Engineer: The target is an XRE family transcriptional regulator from Maricaulis maris, possibly just one domain of it. Where does our minibinder sit?

Analyst: On a patch of helices and loops that mixes positively charged side chains with polar and aromatic ones. Every structure and outcome here is a prediction, with no measured affinity behind it.

Engineer: Here is the target: MECGLLGHQFPLQIDQHVGARLRVGRIEFCLSQEALGERFGVSFHQIQKYERGAYRISASRLFVLANALLVPVQFFFDGLDDDGPQSAGSEDTDLYRFIASSAGVTLALAFSRIGNHEIRQRVIDLVHALAKQDGL

And the starting binder, our first template: SSKPIDPEYITIKPSRAKDGTITVIVNEMTLKLPKGATMDDVLDKAPDKAAKKIPDDKEFYIFMLAIEENPELAAFLAQ

This is the structural model for those sequences.
């Protein structure tokens, strides 16, 4: 009986996502893989490995690639958190107290099991509505 | 060989010439490095050369991992 792992490490899903974003940015900047490679000092073969997520891109190389494609570094991570709400900055004090509580941990774990972004947003909206009602 | 690359079958043989230049032979791949080269220099040059020789992404990944995590190579370069 063969397990699903063949004794090889697959690239992380993050590396595959970043590689896909690199391809989008390159195409939108109208560069061939060879042209991007020349700018970056590597062959198109290495650019292909990056774009397919077959090799991780170091943070320093990602910074150089961002500059070469005239995008912010965040560009490569856009879409990774489609399953969650956008962060907007929050007060650490109130959130920390809640997270440290038994109720906070229980709710956080339950919420984390919700993968659908729209369902997560509905839960957040419900909590906000209930909070208004409770505060009278 | 047509088999998937296994890190246990990847052979890495570093050496230094009289002038201090470094040669690292990884299976059938040869890297020529300047005097004083570090693991960073290896990892800067090896992926490009390996990508040209190893079309399969999984074999390429395993090959690079074997280089990056080889303690004998790391010790050699640190001398």

How do they meet?

Analyst: The binder uses two helices and their connecting loop. Its Asp44, Asp57 and Glu68 form salt bridges, its Phe60 and Met64 rest on the target's Tyr55, and its loop backbone hydrogen-bonds to the target's Lys49.

Engineer: Swaps are always on the binder. What happens with Asp48 to Asn, Ala51 to Asn and Tyr61 to Leu?

Analyst: That design ranks lower, with no reliable placement on the target. In the template, Asp48 hydrogen-bonds to the target's Ser43 and Gln46, Ala51 nestles against its His45, Gln46 and Lys49, and Tyr61 grazes its Ala54. Losing a charge or crowding the alanine's niche could each hurt.

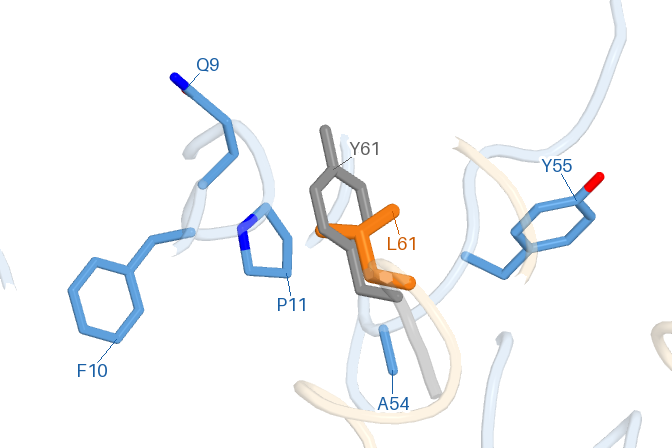
Tyr61 to Leu overlaid on the template's pose near the target's Phe10, Ala54 and Tyr55, with the old side chain gray, the new orange and target residues blue. These views use one predicted model apiece and draw its polar contacts as dashes; the description keeps to bonds found in a majority of the models.

Engineer: And Asp57 to Tyr with Ile62 to Thr?

Analyst: The modelled interface deteriorates, and the binder's position becomes uncertain. Asp57 pairs with the target's Lys49 and Arg52, salt bridges that a neutral tyrosine cannot make. Ile62 has no stable contact, so the lost charge is the likelier cause.

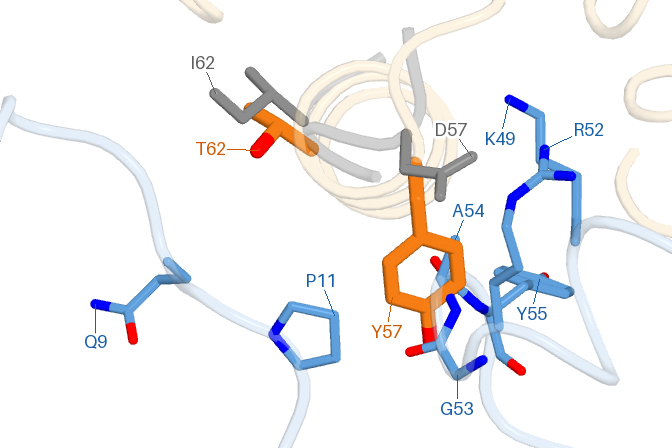
Asp57 to Tyr and Ile62 to Thr overlaid on the template's pose, with the target's Lys49, Arg52 and Ala54.

Engineer: What about Asp57 to Ile, Leu65 to Asn and Glu68 to Phe?

Analyst: This ranks lower too, without a dependable pose. Leu65 makes no lasting contact, but the other swaps replace acids that face the target's Lys49, Arg52 and Arg56. Hydrophobic side chains probably leave those charges poorly compensated.

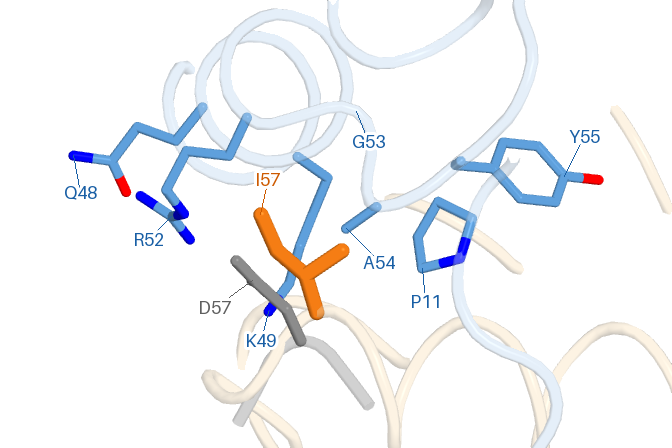
Asp57 to Ile overlaid on the template's pose, beside the target's Lys49, Arg52 and Ala54.

Engineer: Suppose we swap Ser2 to Pro and Met64 to Leu.

Analyst: The modelled interface deteriorates, leaving no trustworthy arrangement. Ser2 lies in a loop with no regular target contact, while Met64 leans on the target's Tyr55. Branched leucine may fit that ring less well than flexible methionine, though the swap is not tested alone.

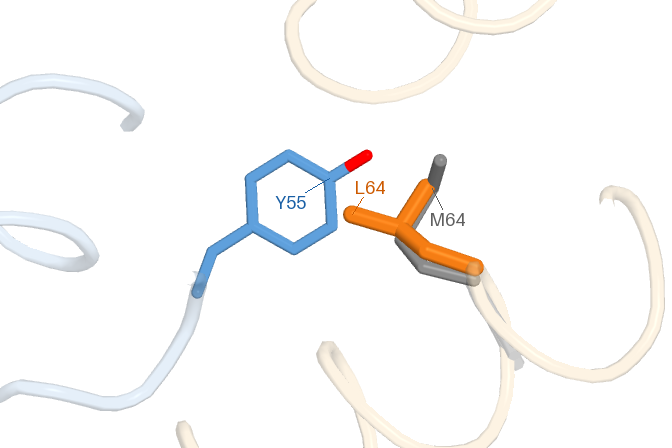
Met64 to Leu overlaid on the template's pose, next to the target's Tyr55.

Engineer: How do Lys58 to Glu, Phe63 to Leu and Ile67 to Ala fare?

Analyst: They rank lower, and the docking is unresolved. None of these second-helix residues consistently touches the target in the template, so contacts don't explain it. Smaller hydrophobic side chains might weaken the binder's own core.

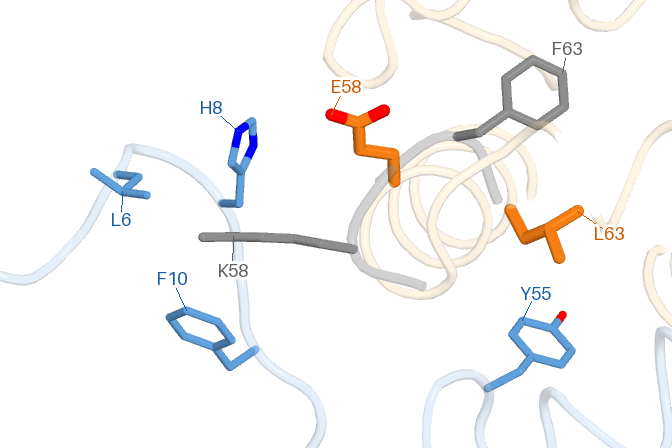
Lys58 to Glu and Phe63 to Leu overlaid on the template's pose, with the target's His8, Phe10 and Tyr55.

Engineer: Then Lys52 to Arg with Asp57 to Glu?

Analyst: The design ranks lower and finds no convincing pose, although both charges are preserved. The binder's Lys52 lies against the target's Ser43 and His45, and Asp57 reaches the target's Lys49 and Arg52. Both replacements are larger, which suggests that fit matters alongside charge.

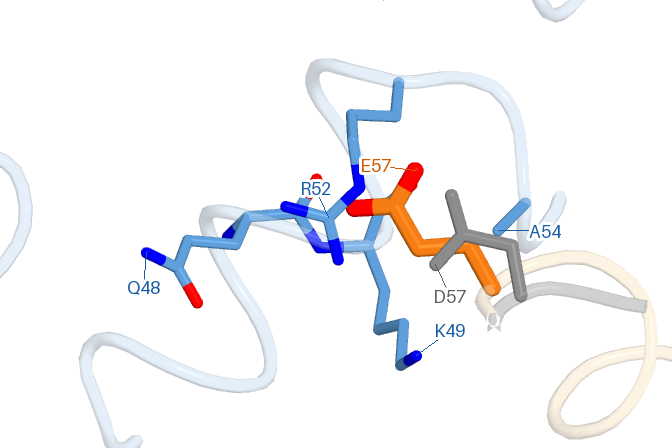
Asp57 to Glu overlaid on the template's pose, near the target's Lys49 and Arg52.

Engineer: What comes of Ile5 to Gln, Asp44 to Trp and Asp48 to His?

Analyst: The modelled interface deteriorates, with no clear binding geometry. Ile5 has no persistent contact. Asp44 forms a salt bridge with the target's Arg61, and Asp48 hydrogen-bonds to its Ser43. Rings in their place add bulk and remove negative charge, plausibly a poor trade beside an arginine.

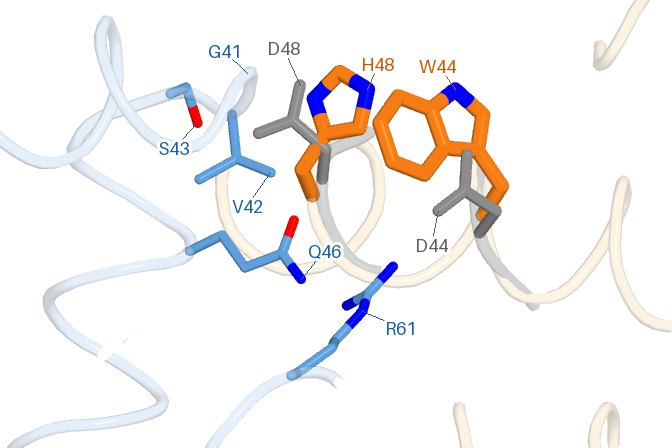
Asp44 to Trp and Asp48 to His overlaid on the template's pose, with the target's Ser43, Gln46 and Arg61.

Engineer: Take Ile5 to Val, Leu43 to Lys and Ile62 to Leu.

Analyst: It ranks lower, with the placement again in doubt. Of these, only Leu43 reaches the target, just brushing its Arg61. Lysine might repel that arginine or disturb the binder's own packing, but such a faint contact explains little.

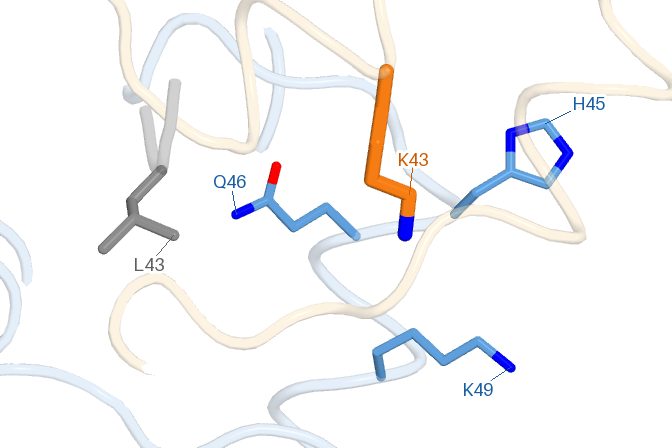
Leu43 to Lys overlaid on the template's pose, with the target's His45, Gln46 and Lys49.

Engineer: And Phe60 to Trp with Ile62 to Leu?

Analyst: The modelled interface deteriorates, and no pose is credible. Phe60 fits against the target's Lys49, Ala54 and Tyr55, where tryptophan's double ring may be too large. The swap at 62, a position without regular target contact, could also contribute.

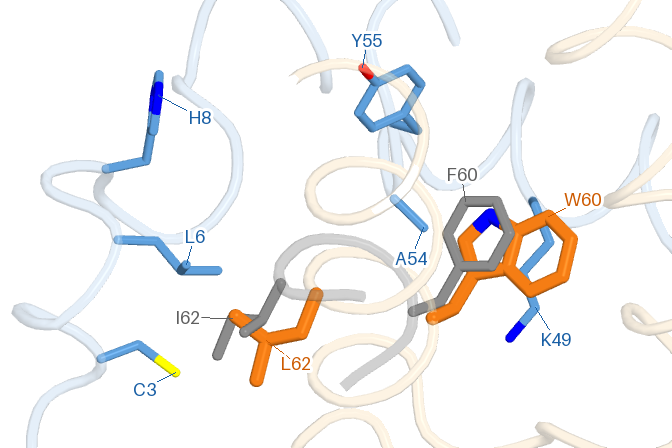
Phe60 to Trp and Ile62 to Leu, with the target's Lys49, Ala54 and Tyr55.

Engineer: Where do Ile5 to His and Glu68 to Leu land?

Analyst: Lower than the template, without a settled pose. Ile5 is outside the interface, whereas Glu68 pairs with the target's Arg56. Leucine cannot keep that salt bridge, and neither could the earlier phenylalanine, so an acid seems useful here.

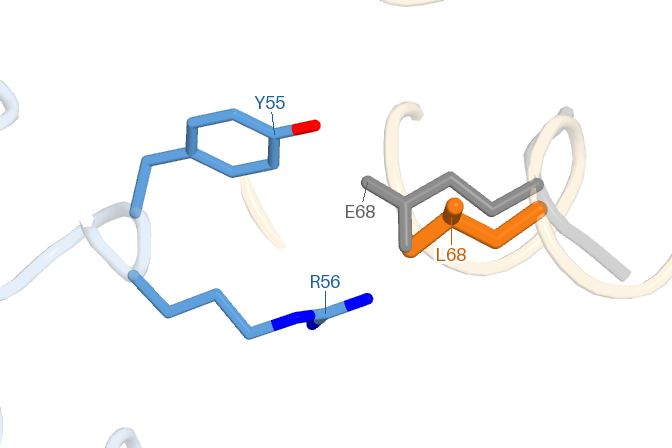
Glu68 to Leu overlaid on the template's pose, near the target's Tyr55 and Arg56.

Engineer: What about Pro55 to Glu, Asp56 to Lys and Met64 to Lys?

Analyst: That ranks lower, and the complex is poorly defined. The backbone of Pro55 hydrogen-bonds to the target's Lys49, Asp56 skims the same lysine, and Met64 covers the target's Tyr55. Removing proline may loosen the loop, while the new lysines bring positive charge toward an already positive surface.

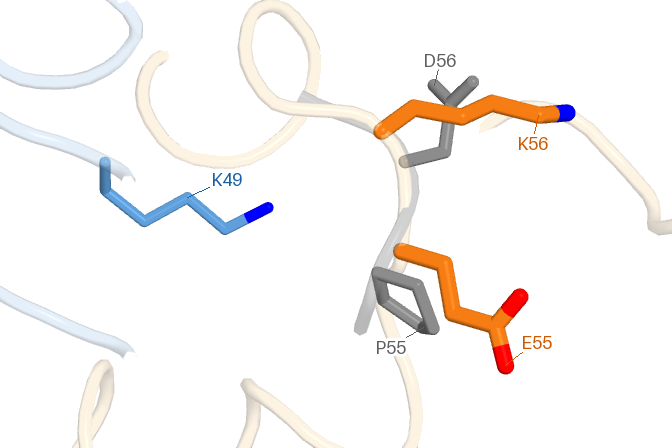
Pro55 to Glu and Asp56 to Lys overlaid on the template's pose, beside the target's Lys49.

Engineer: How about Pro7 to Lys with Leu65 to Ser?

Analyst: The modelled interface improves, and this design becomes the template. Neither position holds a stable target contact before or after, but the binder's Tyr61 now rests against the target's Phe10. The effect appears indirect, perhaps a shift in how the second helix sits, and neither swap can take the credit alone.

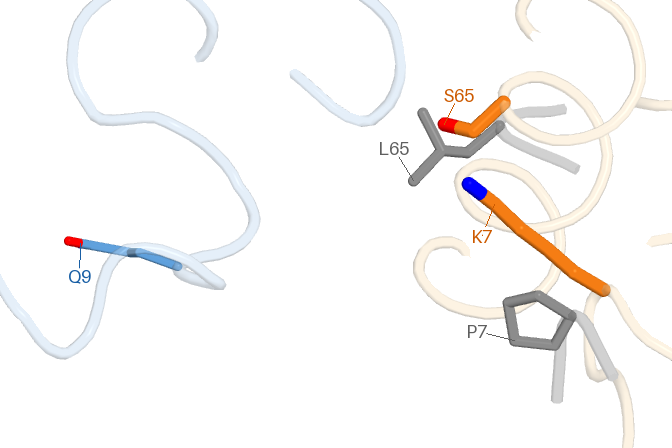
Pro7 to Lys and Leu65 to Ser, with the target's Gln9.

Engineer: From that template, Asp48 to Glu and Phe60 to Ala?

Analyst: It ranks far lower and loses any reliable pose. Asp48 touches the target's Val42 and hydrogen-bonds to its Ser43, a geometry that longer glutamate may miss. Alanine removes the ring lying against the target's Lys49 and Tyr55, probably leaving a gap.

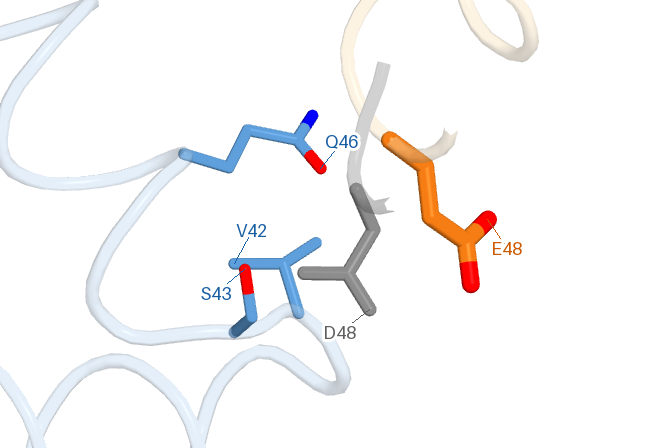
Asp48 to Glu, near the target's Val42, Ser43 and Gln46.

Engineer: And Leu43 to Tyr with Asp57 to Asn?

Analyst: The modelled interface deteriorates sharply, with no secure placement. Leu43 only grazes the target's Tyr55 in this template. Asp57 touches the target's Phe10 and Ala54 and bridges its Lys49 and Arg52. Asparagine keeps the size but drops the charge. Taken with the glutamate design, that suggests both properties matter, though other swaps always accompany those at 57.

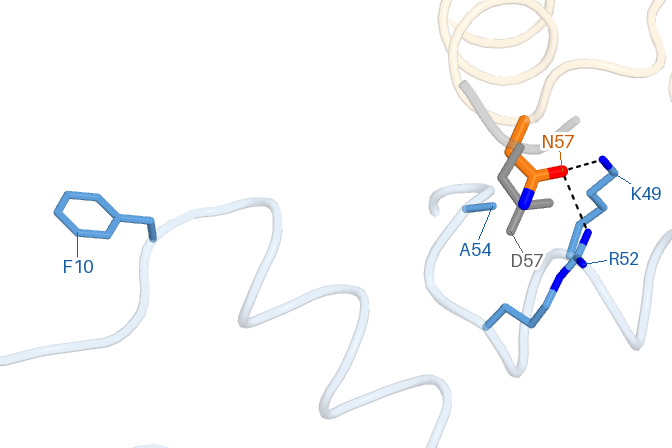
Asp57 to Asn, with the target's Phe10, Lys49, Arg52 and Ala54.

Engineer: What happens with Ser2 to Pro, Pro47 to Gly and Ile62 to Val?

Analyst: The design ranks far higher and becomes the template. Positions 2 and 62 stay out of steady contact. Pro47 lay against the target's Tyr55, whereas glycine only brushes its Gln46. Elsewhere, the binder's Asp40 gains a salt bridge to the target's Arg56 and touches its Ser58, to which Asp44 now hydrogen-bonds. Asp48 gives up its hold on the target's Ser43.

Removing proline's ring may let the first helix settle differently, but the swaps are not separated. Ser2 to Pro also appeared in a lower-ranking design, so it guarantees nothing.

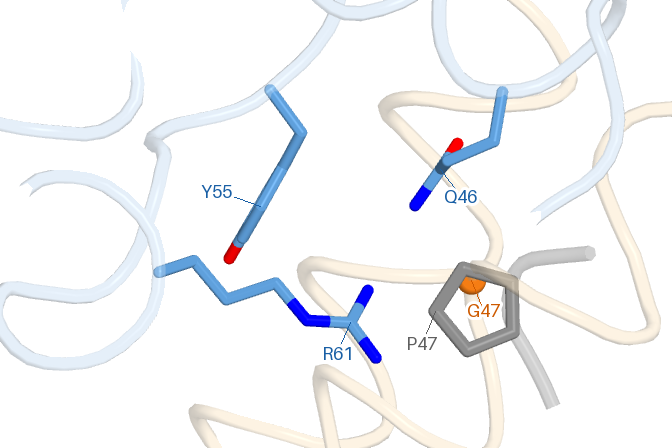
Pro47 to Gly, with the target's Gln46, Tyr55 and Arg61.

Engineer: On this template, what about Gly47 to Met, Lys52 to Ala and Ser65 to Ile?

Analyst: The modelled interface deteriorates greatly, and the pose becomes unreliable. Gly47 skims the target's Gln46, Lys52 lies on its His45, and Ser65 now touches its Tyr55. Methionine and isoleucine may crowd places where small residues allow a close approach, while alanine likely falls short of the histidine.

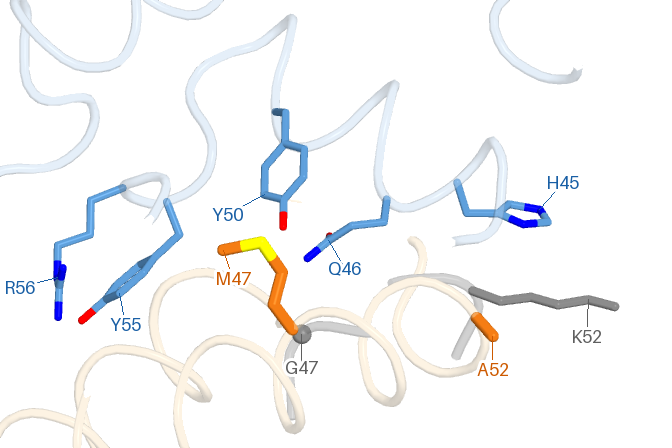
Gly47 to Met and Lys52 to Ala overlaid on the template's pose, with the target's His45, Gln46 and Tyr55.

Engineer: And Asp44 to Asn with Phe60 to Tyr?

Analyst: It ranks about level, so the template stays. Asn44 still hydrogen-bonds to the target's Ser58 and touches its Arg61, but the salt bridge is gone. Tyr60 keeps phenylalanine's packing and adds a hydrogen bond to the target's Gln46. The loss and gain may cancel, or both may be minor.

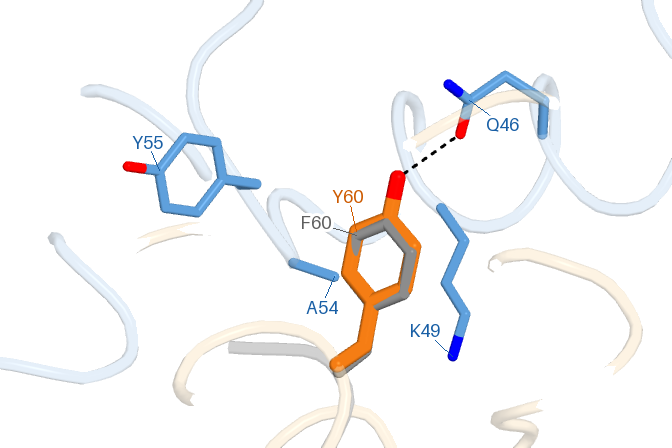
Phe60 to Tyr, with the target's Gln46, Lys49, Ala54 and Tyr55.

Engineer: Which design is best overall?

Analyst: The one carrying Ser2 to Pro, Pro7 to Lys, Pro47 to Gly, Ile62 to Val and Leu65 to Ser. It ranks far higher than the start, and its interface is predicted with confidence.

Its sequence is: SPKPIDKEYITIKPSRAKDGTITVIVNEMTLKLPKGATMDDVLDKAGDKAAKKIPDDKEFYVFMSAIEENPELAAFLAQ

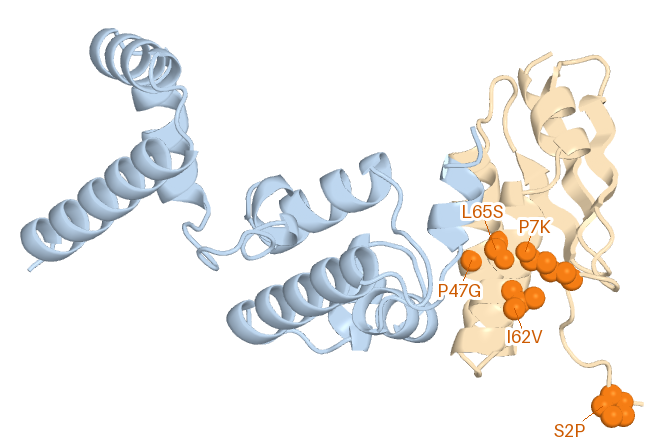
The whole final complex, with the target pale blue, the binder pale orange and side chains that differ from the start as orange spheres.

Engineer: So what does this target want from a binder?

Analyst: The predictions favor acids facing its positive charges: the binder's Asp57 at the target's Lys49 and Arg52, Asp40 and Glu68 at its Arg56, and Asp44 and Asp48 at its Arg61. Position 44 tolerates asparagine, at least alongside Tyr60.

They also favor packing around the target's Tyr55, from Phe or Tyr at binder position 60, Tyr61 and Met64. Tyr61 also meets the target's Phe10 and hydrogen-bonds to the backbone of its His8 and Gln9, while the binder's Glu69 engages that histidine. The binder's Ala51 and Lys52 cover the target's His45, and the loop backbone at 54 and 55 holds the target's Lys49. Small residues appear to suit binder positions 47 and 65.

The predictions argue against replacing Asp48, Asp57 or Glu68, greatly changing the side chain's size at 60, or adding positive charge or bulk at close contacts. Since every design combines swaps, these preferences remain inferences.